# A minibinder against a Mycolicibacterium PE domain-containing protein

The target is a PE domain-containing protein from Mycolicibacterium, possibly one domain of it.

Target sequence: MSGDAGVVRHLEVIAERIDALLARERADLEVSAAGDDEISRRVAKSLNRMAEEFSRSVNRGAAEIRGMAQALRPEERCEP

Starting binder: PSLSDIIKAANKVKAKEWVKELEKQIKKIKKFIKDVEKFIKDNAGKVSDSVIKTLKIAKKKLKFQLGILDQAKELVEVL

The predicted pose of the binder on its target:
Amino acid sequence: MSGDAGVVRHLEVIAERIDALLARERADLEVSAAGDDEISRRVAKSLNRMAEEFSRSVNRGAAEIRGMAQALRPEERCEP
Amino acid sequence: PSLSDIIKAANKVKAKEWVKELEKQIKKIKKFIKDVEKFIKDNAGKVSDSVIKTLKIAKKKLKFQLGILDQAKELVEVL
């Protein structure tokens, strides 16, 4: 019993720490073009698309870890 | 095996799959950093300073992504 509860809490802590890593660095992932030229803007746009895909991938991973915790919680297996 | 044991085994499989996903993303970002470095080296003086500056900023941001991925991988590897 405490083993499963401990595993659930550990998974939740991991998900929280992953969220915190992303939230702390989110502004630093964004790329601004250093000039008005088309190449600089295209490069910045492409890299911001990559940062968005990266953020979605990390958010999905944290959500999956929370799902692992949820699946182990006794309360989630019961219910009418 | 109990239902809890089955769920734990499934969770370990999911964790290993996500570690493999993180390793793939780390490899892609490292390769892209190398491609950006090569572009800067090959094209310095041939393209505007703003393009070079933008790419240097991009390289710094990609290194932040690597740091996040490395830390996420370490956290998940203990599962």

All structures and effects on binding here are computed from a model of the interface, not measured.

## Along the binder's helices

The first variant combines Ala15Lys, Ser50Pro, Gln65Ala and Val78Ala, and is predicted to be very harmful to binding. Binder Ser50 hydrogen-bonds to target Asp37 and Ser40, and Gln65 rests against target Leu29 and Phe54. Ala15 and Val78 only graze target Met68 and His10, respectively. Proline removes a hydroxyl and alanine shortens the reach toward Phe54, but the variant has no reliable pose and neither swap is isolated. The starting design remains the running best.

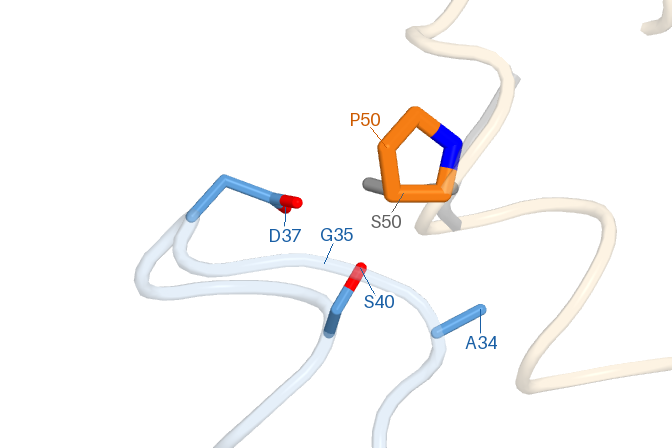
Ser50Pro, overlaid on the earlier pose near target Ala34, Asp37 and Ser40, with the old side chain gray, the new one orange and target residues blue. Each close-up shows one of several predicted models, with close polar atoms joined by dashes; the text goes by what most predictions agree on, which may be fewer bonds.

Per the model, binding after Ala72Asn moves sharply downward. Binder Ala72 lightly touches target Ile18 and Leu21. The variant cannot be placed with confidence, plausibly because these hydrocarbon side chains offer a polar amide no hydrogen-bond partner.

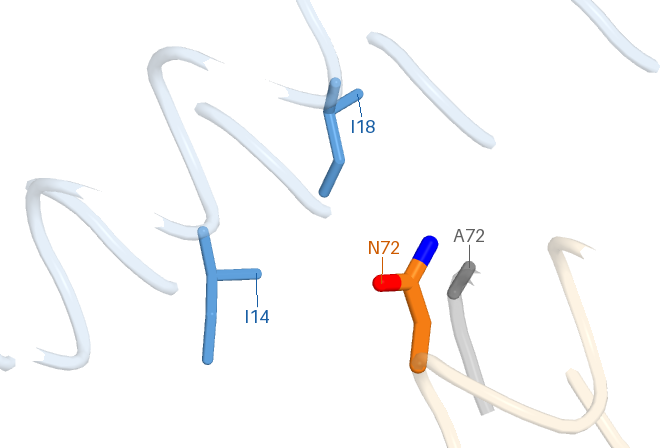
Ala72Asn near target Ile14 and Ile18.

Together, Ile7Val, Ala58Arg and Leu69Phe are expected to weaken binding. The original residues all make nonpolar contacts: Ile7 with target Ala71 and Leu72, Ala58 with target Leu47, and Leu69 with target Phe54. A long, charged arginine may fit poorly against Leu47, though the pose is uncertain and any of the swaps could contribute.

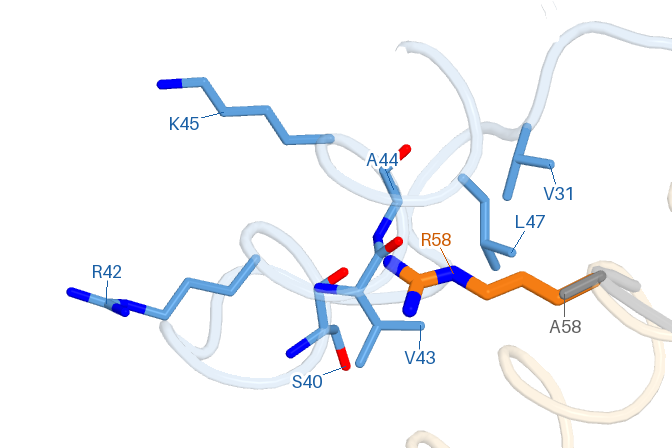
Ala58Arg, overlaid on the earlier pose near target Val43, Ala44 and Leu47.

When it comes to Leu3Ile, predicted binding stays about where it was. Binder Leu3 leans on target Arg77, whereas isoleucine finds no lasting contact, so that interaction appears dispensable. The swap is not kept.

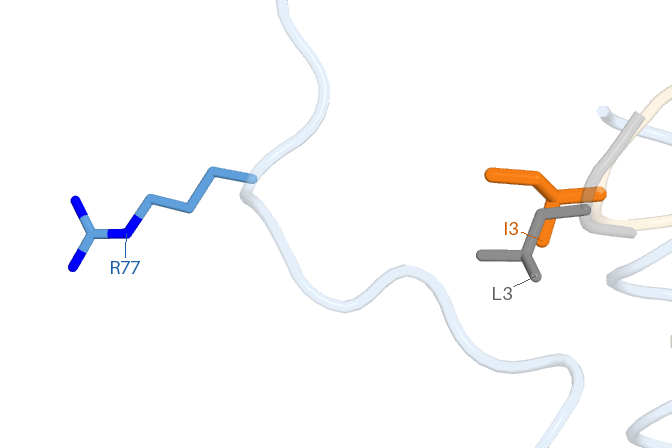
Leu3Ile beside target Arg77.

Swap in Ile7Met, Thr54Leu and Leu69Tyr, and the design ends up a much weaker binder in the model. Binder Thr54 hydrogen-bonds to the backbone of target Ala34 while touching target Val43, and leucine lacks the hydroxyl for that double role. The other swaps alter side chains facing target Leu72 and Phe54. No dependable pose emerges to separate these effects.

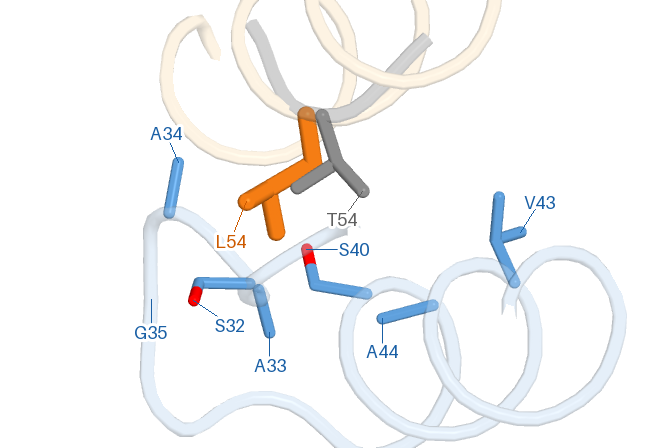
Thr54Leu, overlaid on the earlier pose near target Ala34, Ser40 and Val43.

Should Ser4Ala, Ile7Val and Gln71Lys be made, recognition of the target is predicted to deteriorate. Alanine gives up the hydroxyl with which Ser4 can bond to target Asp4, valine offers target Ala71 and Leu72 less surface, and lysine brings a charge near target Leu21. The modelled placement is doubtful, so the cause stays open.

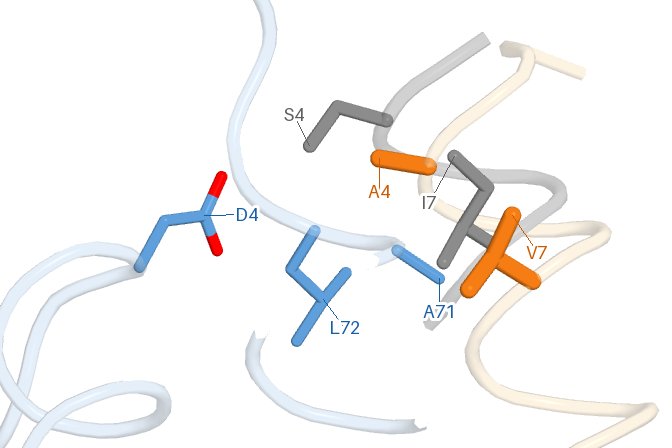
Ile7Val and Ser4Ala near target Asp4, Ala71 and Leu72.

For binding, Leu75Phe is computed to be harmful. Binder Leu75 lies against target Arg17. A rigid ring may fit there less comfortably, although the variant's pose is too uncertain to show this.

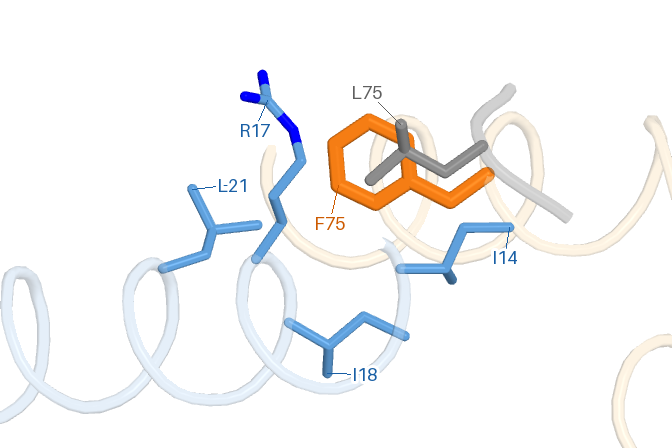
Leu75Phe among target Ile14, Arg17, Ile18 and Leu21.

With Ser4Tyr, Val51Phe and Thr54Trp, modelled binding moves downward. Binder Val51 sits against target Ile39, with its backbone bonded to target Ser40. Large rings here and at 54 could crowd this close approach, while Ser4Tyr may disturb the bond to target Asp4. Again there is no trustworthy pose.

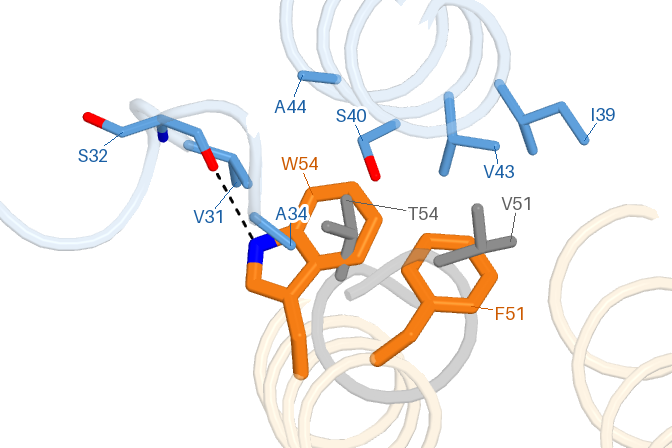
Thr54Trp and Val51Phe near target Ala34, Ile39, Ser40 and Val43.

The prediction is that Val76Tyr weakens binding. Binder Val76 just brushes target Ile18 and Ile65, and the tyrosine variant settles into no clear placement. A light contact evidently need not mean room for a large ring. The starting design is still the running best.

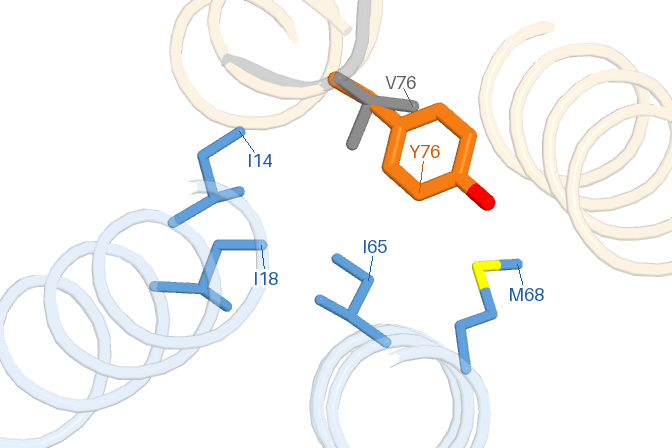
Val76Tyr near target Ile14, Ile18, Ile65 and Met68.

## The loop between the binder's helices

When it comes to Ser48Pro, predicted binding gets better. Binder Ser48 only skims target Asp37, and proline has no persistent contact. Elsewhere, binder Lys61 gains contact with target Glu30 but loses its salt bridge to target Asp28, and binder Ser50 leaves target Ala34. These contacts do not explain the gain; proline may stiffen the loop in a useful shape. This variant becomes the running best.

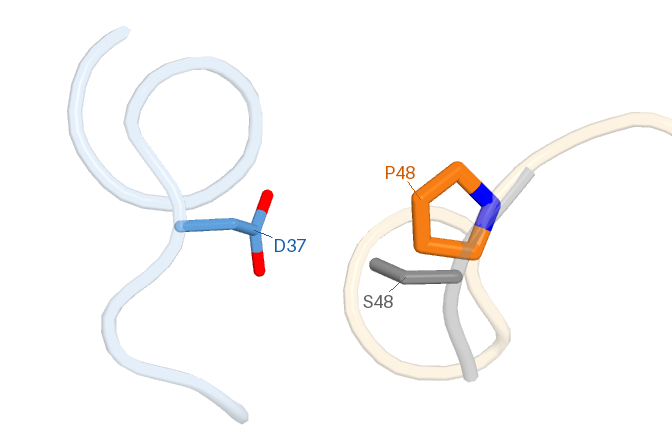
Ser48Pro beside target Asp37.

## The face around target Phe54 and Ser57

Swap in Trp18Tyr, Gln65Met, Ala72Val and Leu79Ile, and the model gives a much stronger binder. Trp18 touches target Ile18, Gly61 and Ile65; tyrosine keeps only Gly61 but adds a hydrogen bond to the backbone of target Ser57. Met65 retains target Phe54 and also reaches target Ala51. Val72 stays against target Ile18, and Ile79 adds target Ile65 to its contacts with Leu11 and Ile14. Binder Glu21 also gains a salt bridge to target Arg60.

Closer nonpolar fit and new polar links could both help, and no single swap can claim the credit. All four enter the running best.

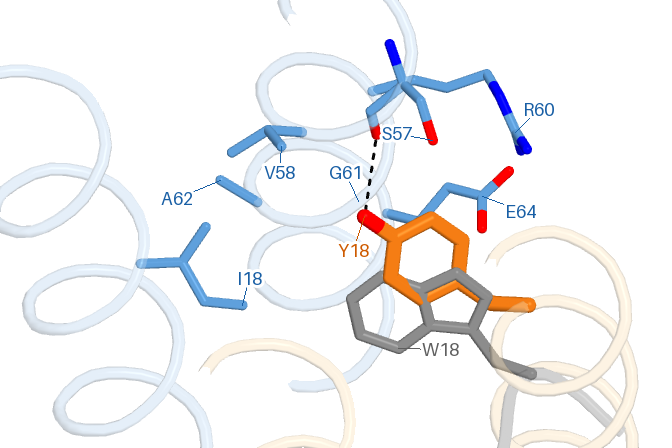
Trp18Tyr near target Ile18, Ser57 and Gly61.

Should Ile7Lys, Tyr18Phe, Phe32Tyr and Leu75Tyr be made, recognition is expected to deteriorate. Phe18 still covers target Gly61 but cannot bond to the Ser57 backbone. Lys7 keeps target Leu72 and trades nonpolar contact with target Ala71 for a backbone hydrogen bond. Tyr32 and Tyr75 keep their respective target partners, Met50 and Arg17. The missing hydroxyl at 18 is one plausible cause, and the variant is dropped.

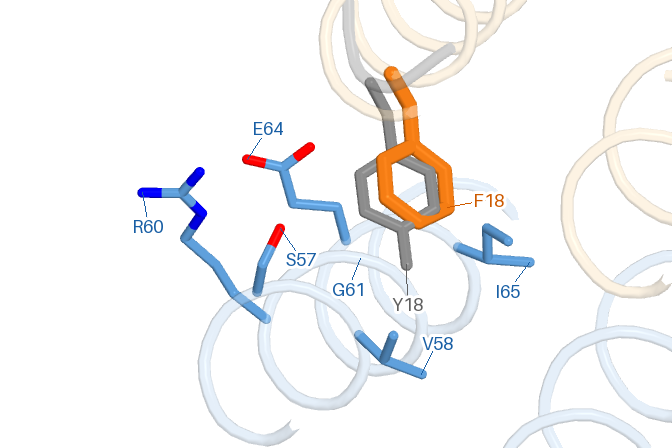
Tyr18Phe near target Ser57 and Gly61.

The combination of Glu21Asp, Lys53Glu, Ile68Leu and Leu69His is predicted to be very harmful. The shorter Asp21 bonds to target Ser57 instead of pairing with Arg60. Glu53 loses touch with target Ala34, and the more polar His69 with target Phe54. Leu68 keeps Phe54 and adds target Ile18 and Val58, but the whole binder shifts. Binder Asn11 and Thr54 lose their bonds to the target backbone at Met68 and Ala34, which probably adds to the cost.

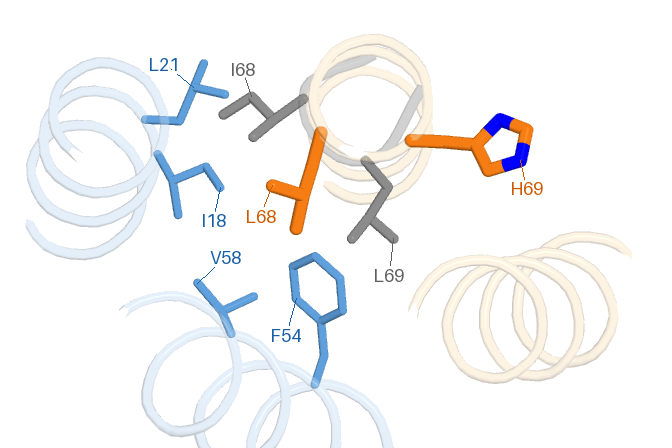
Ile68Leu and Leu69His near target Ile18, Phe54 and Val58, with the old binder overlaid on the new pose.

Per the model, binding after Gln25Leu, Val51Ala and Phe64Val moves upward. Leu25 exchanges a hydrogen bond to target Ser57 for contact with target Glu53. Ala51 keeps target Ile39 and forms a backbone hydrogen bond to target Ser40. Val64 nestles against target Glu25 and Leu29, where phenylalanine only grazed Glu25. Binder Lys28, Phe32 and Val47 gain contacts with target Met50, Leu47 and Ile39, respectively. Smaller side chains may let the helices seat more closely, and all three swaps join the running best.

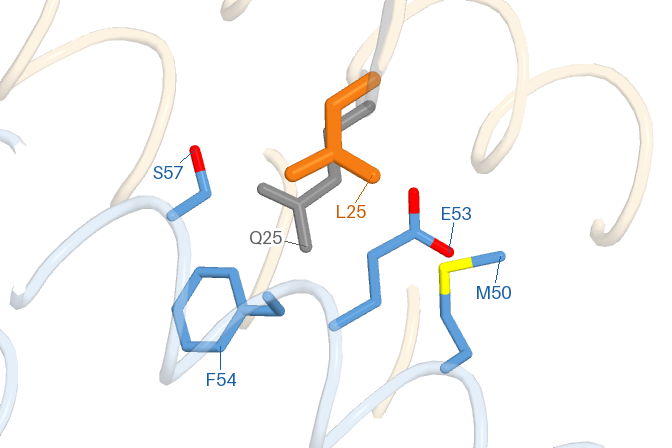
Gln25Leu near target Met50, Glu53, Phe54 and Ser57.

## The flanks of the interface

The expectation is that Phe32Lys, Leu55Ala and Ile57Glu leave binding about unchanged. Phe32 spans target Ser46, Leu47 and Met50, whereas lysine hydrogen-bonds to Ser46. Ala55 nearly loses target Val43, and Glu57 keeps target Val31. Binder Ser50 replaces Thr54 in a hydrogen bond to target Ser40. New polar contacts may offset the lost nonpolar ones, and the running best stands.

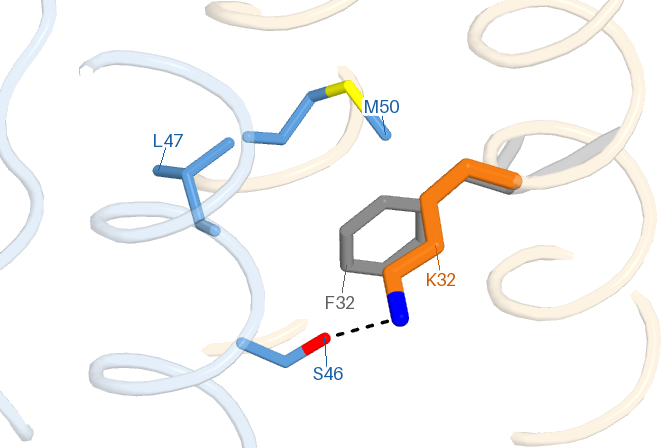
Phe32Lys beside target Ser46, Leu47 and Met50.

When it comes to Ile29Thr, Lys60Ala and Gln71Lys, computed binding stays roughly where it was. Thr29 loosens the contact with target Met50, and position 60 has no regular partner either way. Lys71 lies against target Leu21 as glutamine does, which suggests it was not the main problem in its earlier combination. None is kept.

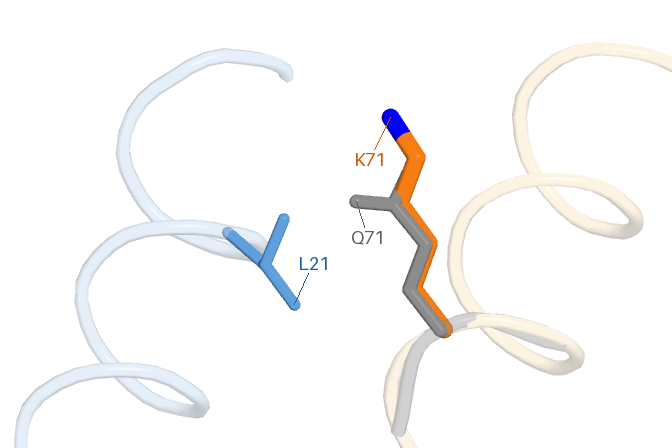
Gln71Lys beside target Leu21.

Swap in Ile29Thr, Phe32Lys and Gly67Asp, and the design is modelled to bind much like the running best. This time Thr29 and Lys32 both maintain contact with target Met50, and the lysine again bonds to target Ser46. Position 67 engages the target neither before nor after. This flank seems tolerant of polar residues, but the variant is not adopted.

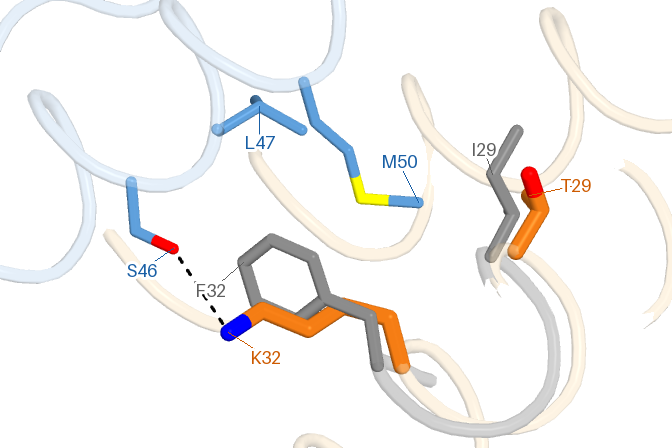
Phe32Lys and Ile29Thr near target Ser46, Leu47 and Met50.

Should Leu3Pro, Ile6Val and Leu55Ala be made, predicted recognition continues essentially unaltered. Pro3 gives up target Arg77, position 6 has no steady partner, and Ala55 again retreats from target Val43. These contacts appear to contribute little, and the swaps are left out.

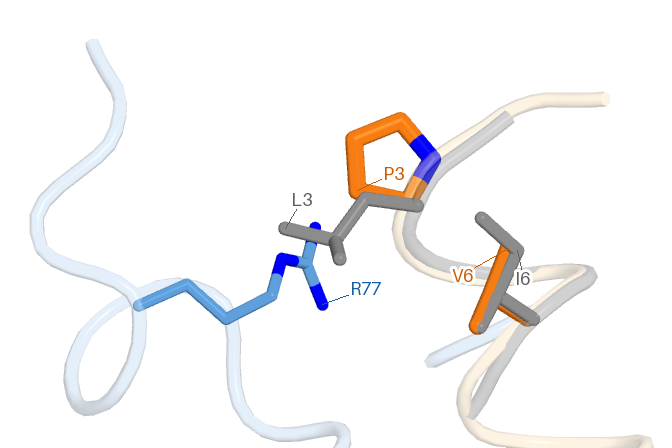
Leu3Pro and Ile6Val near target Arg77.

## What the target favors

The overall best carries Trp18Tyr, Gln25Leu, Ser48Pro, Val51Ala, Phe64Val, Gln65Met, Ala72Val and Leu79Ile. It has a confidently modelled interface and is predicted to bind far better than the starting design.

Final binder: PSLSDIIKAANKVKAKEYVKELEKLIKKIKKFIKDVEKFIKDNAGKVPDSAIKTLKIAKKKLKVMLGILDQVKELVEVI

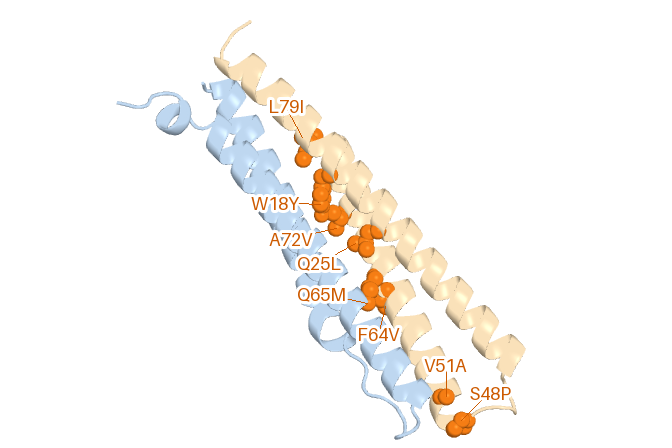
The final complex, with the target pale blue, the binder pale orange and side chains that differ from the start as orange spheres.

The predictions favor aliphatic side chains along the binder's second helix and tail: Val64 at target Leu29, Met65, Ile68 and Leu69 around target Phe54, Val72 at target Ile18, Leu75 at target Arg17, and Ile79 at target Leu11, Ile14 and Ile65. They also favor proline at binder position 48 and small residues at 50, 51 and 54, where the binder hydrogen-bonds to target Ala34, Asp37 and Ser40. On the first helix, the preferred design places the Tyr18 hydroxyl at the backbone of target Ser57 and pairs Glu21 with target Arg60. Most of these preferences come from grouped swaps, so their individual weights are uncertain.

The clearest things to avoid, each tested alone, are a polar amide at binder position 72 and aromatic rings at 75 or 76. Bulk at 51, 54 or 58, and replacing Ile7 or Leu69, appear only in combinations predicted to bind worse. Binder positions 3, 29, 32, 55 and 71 look more forgiving.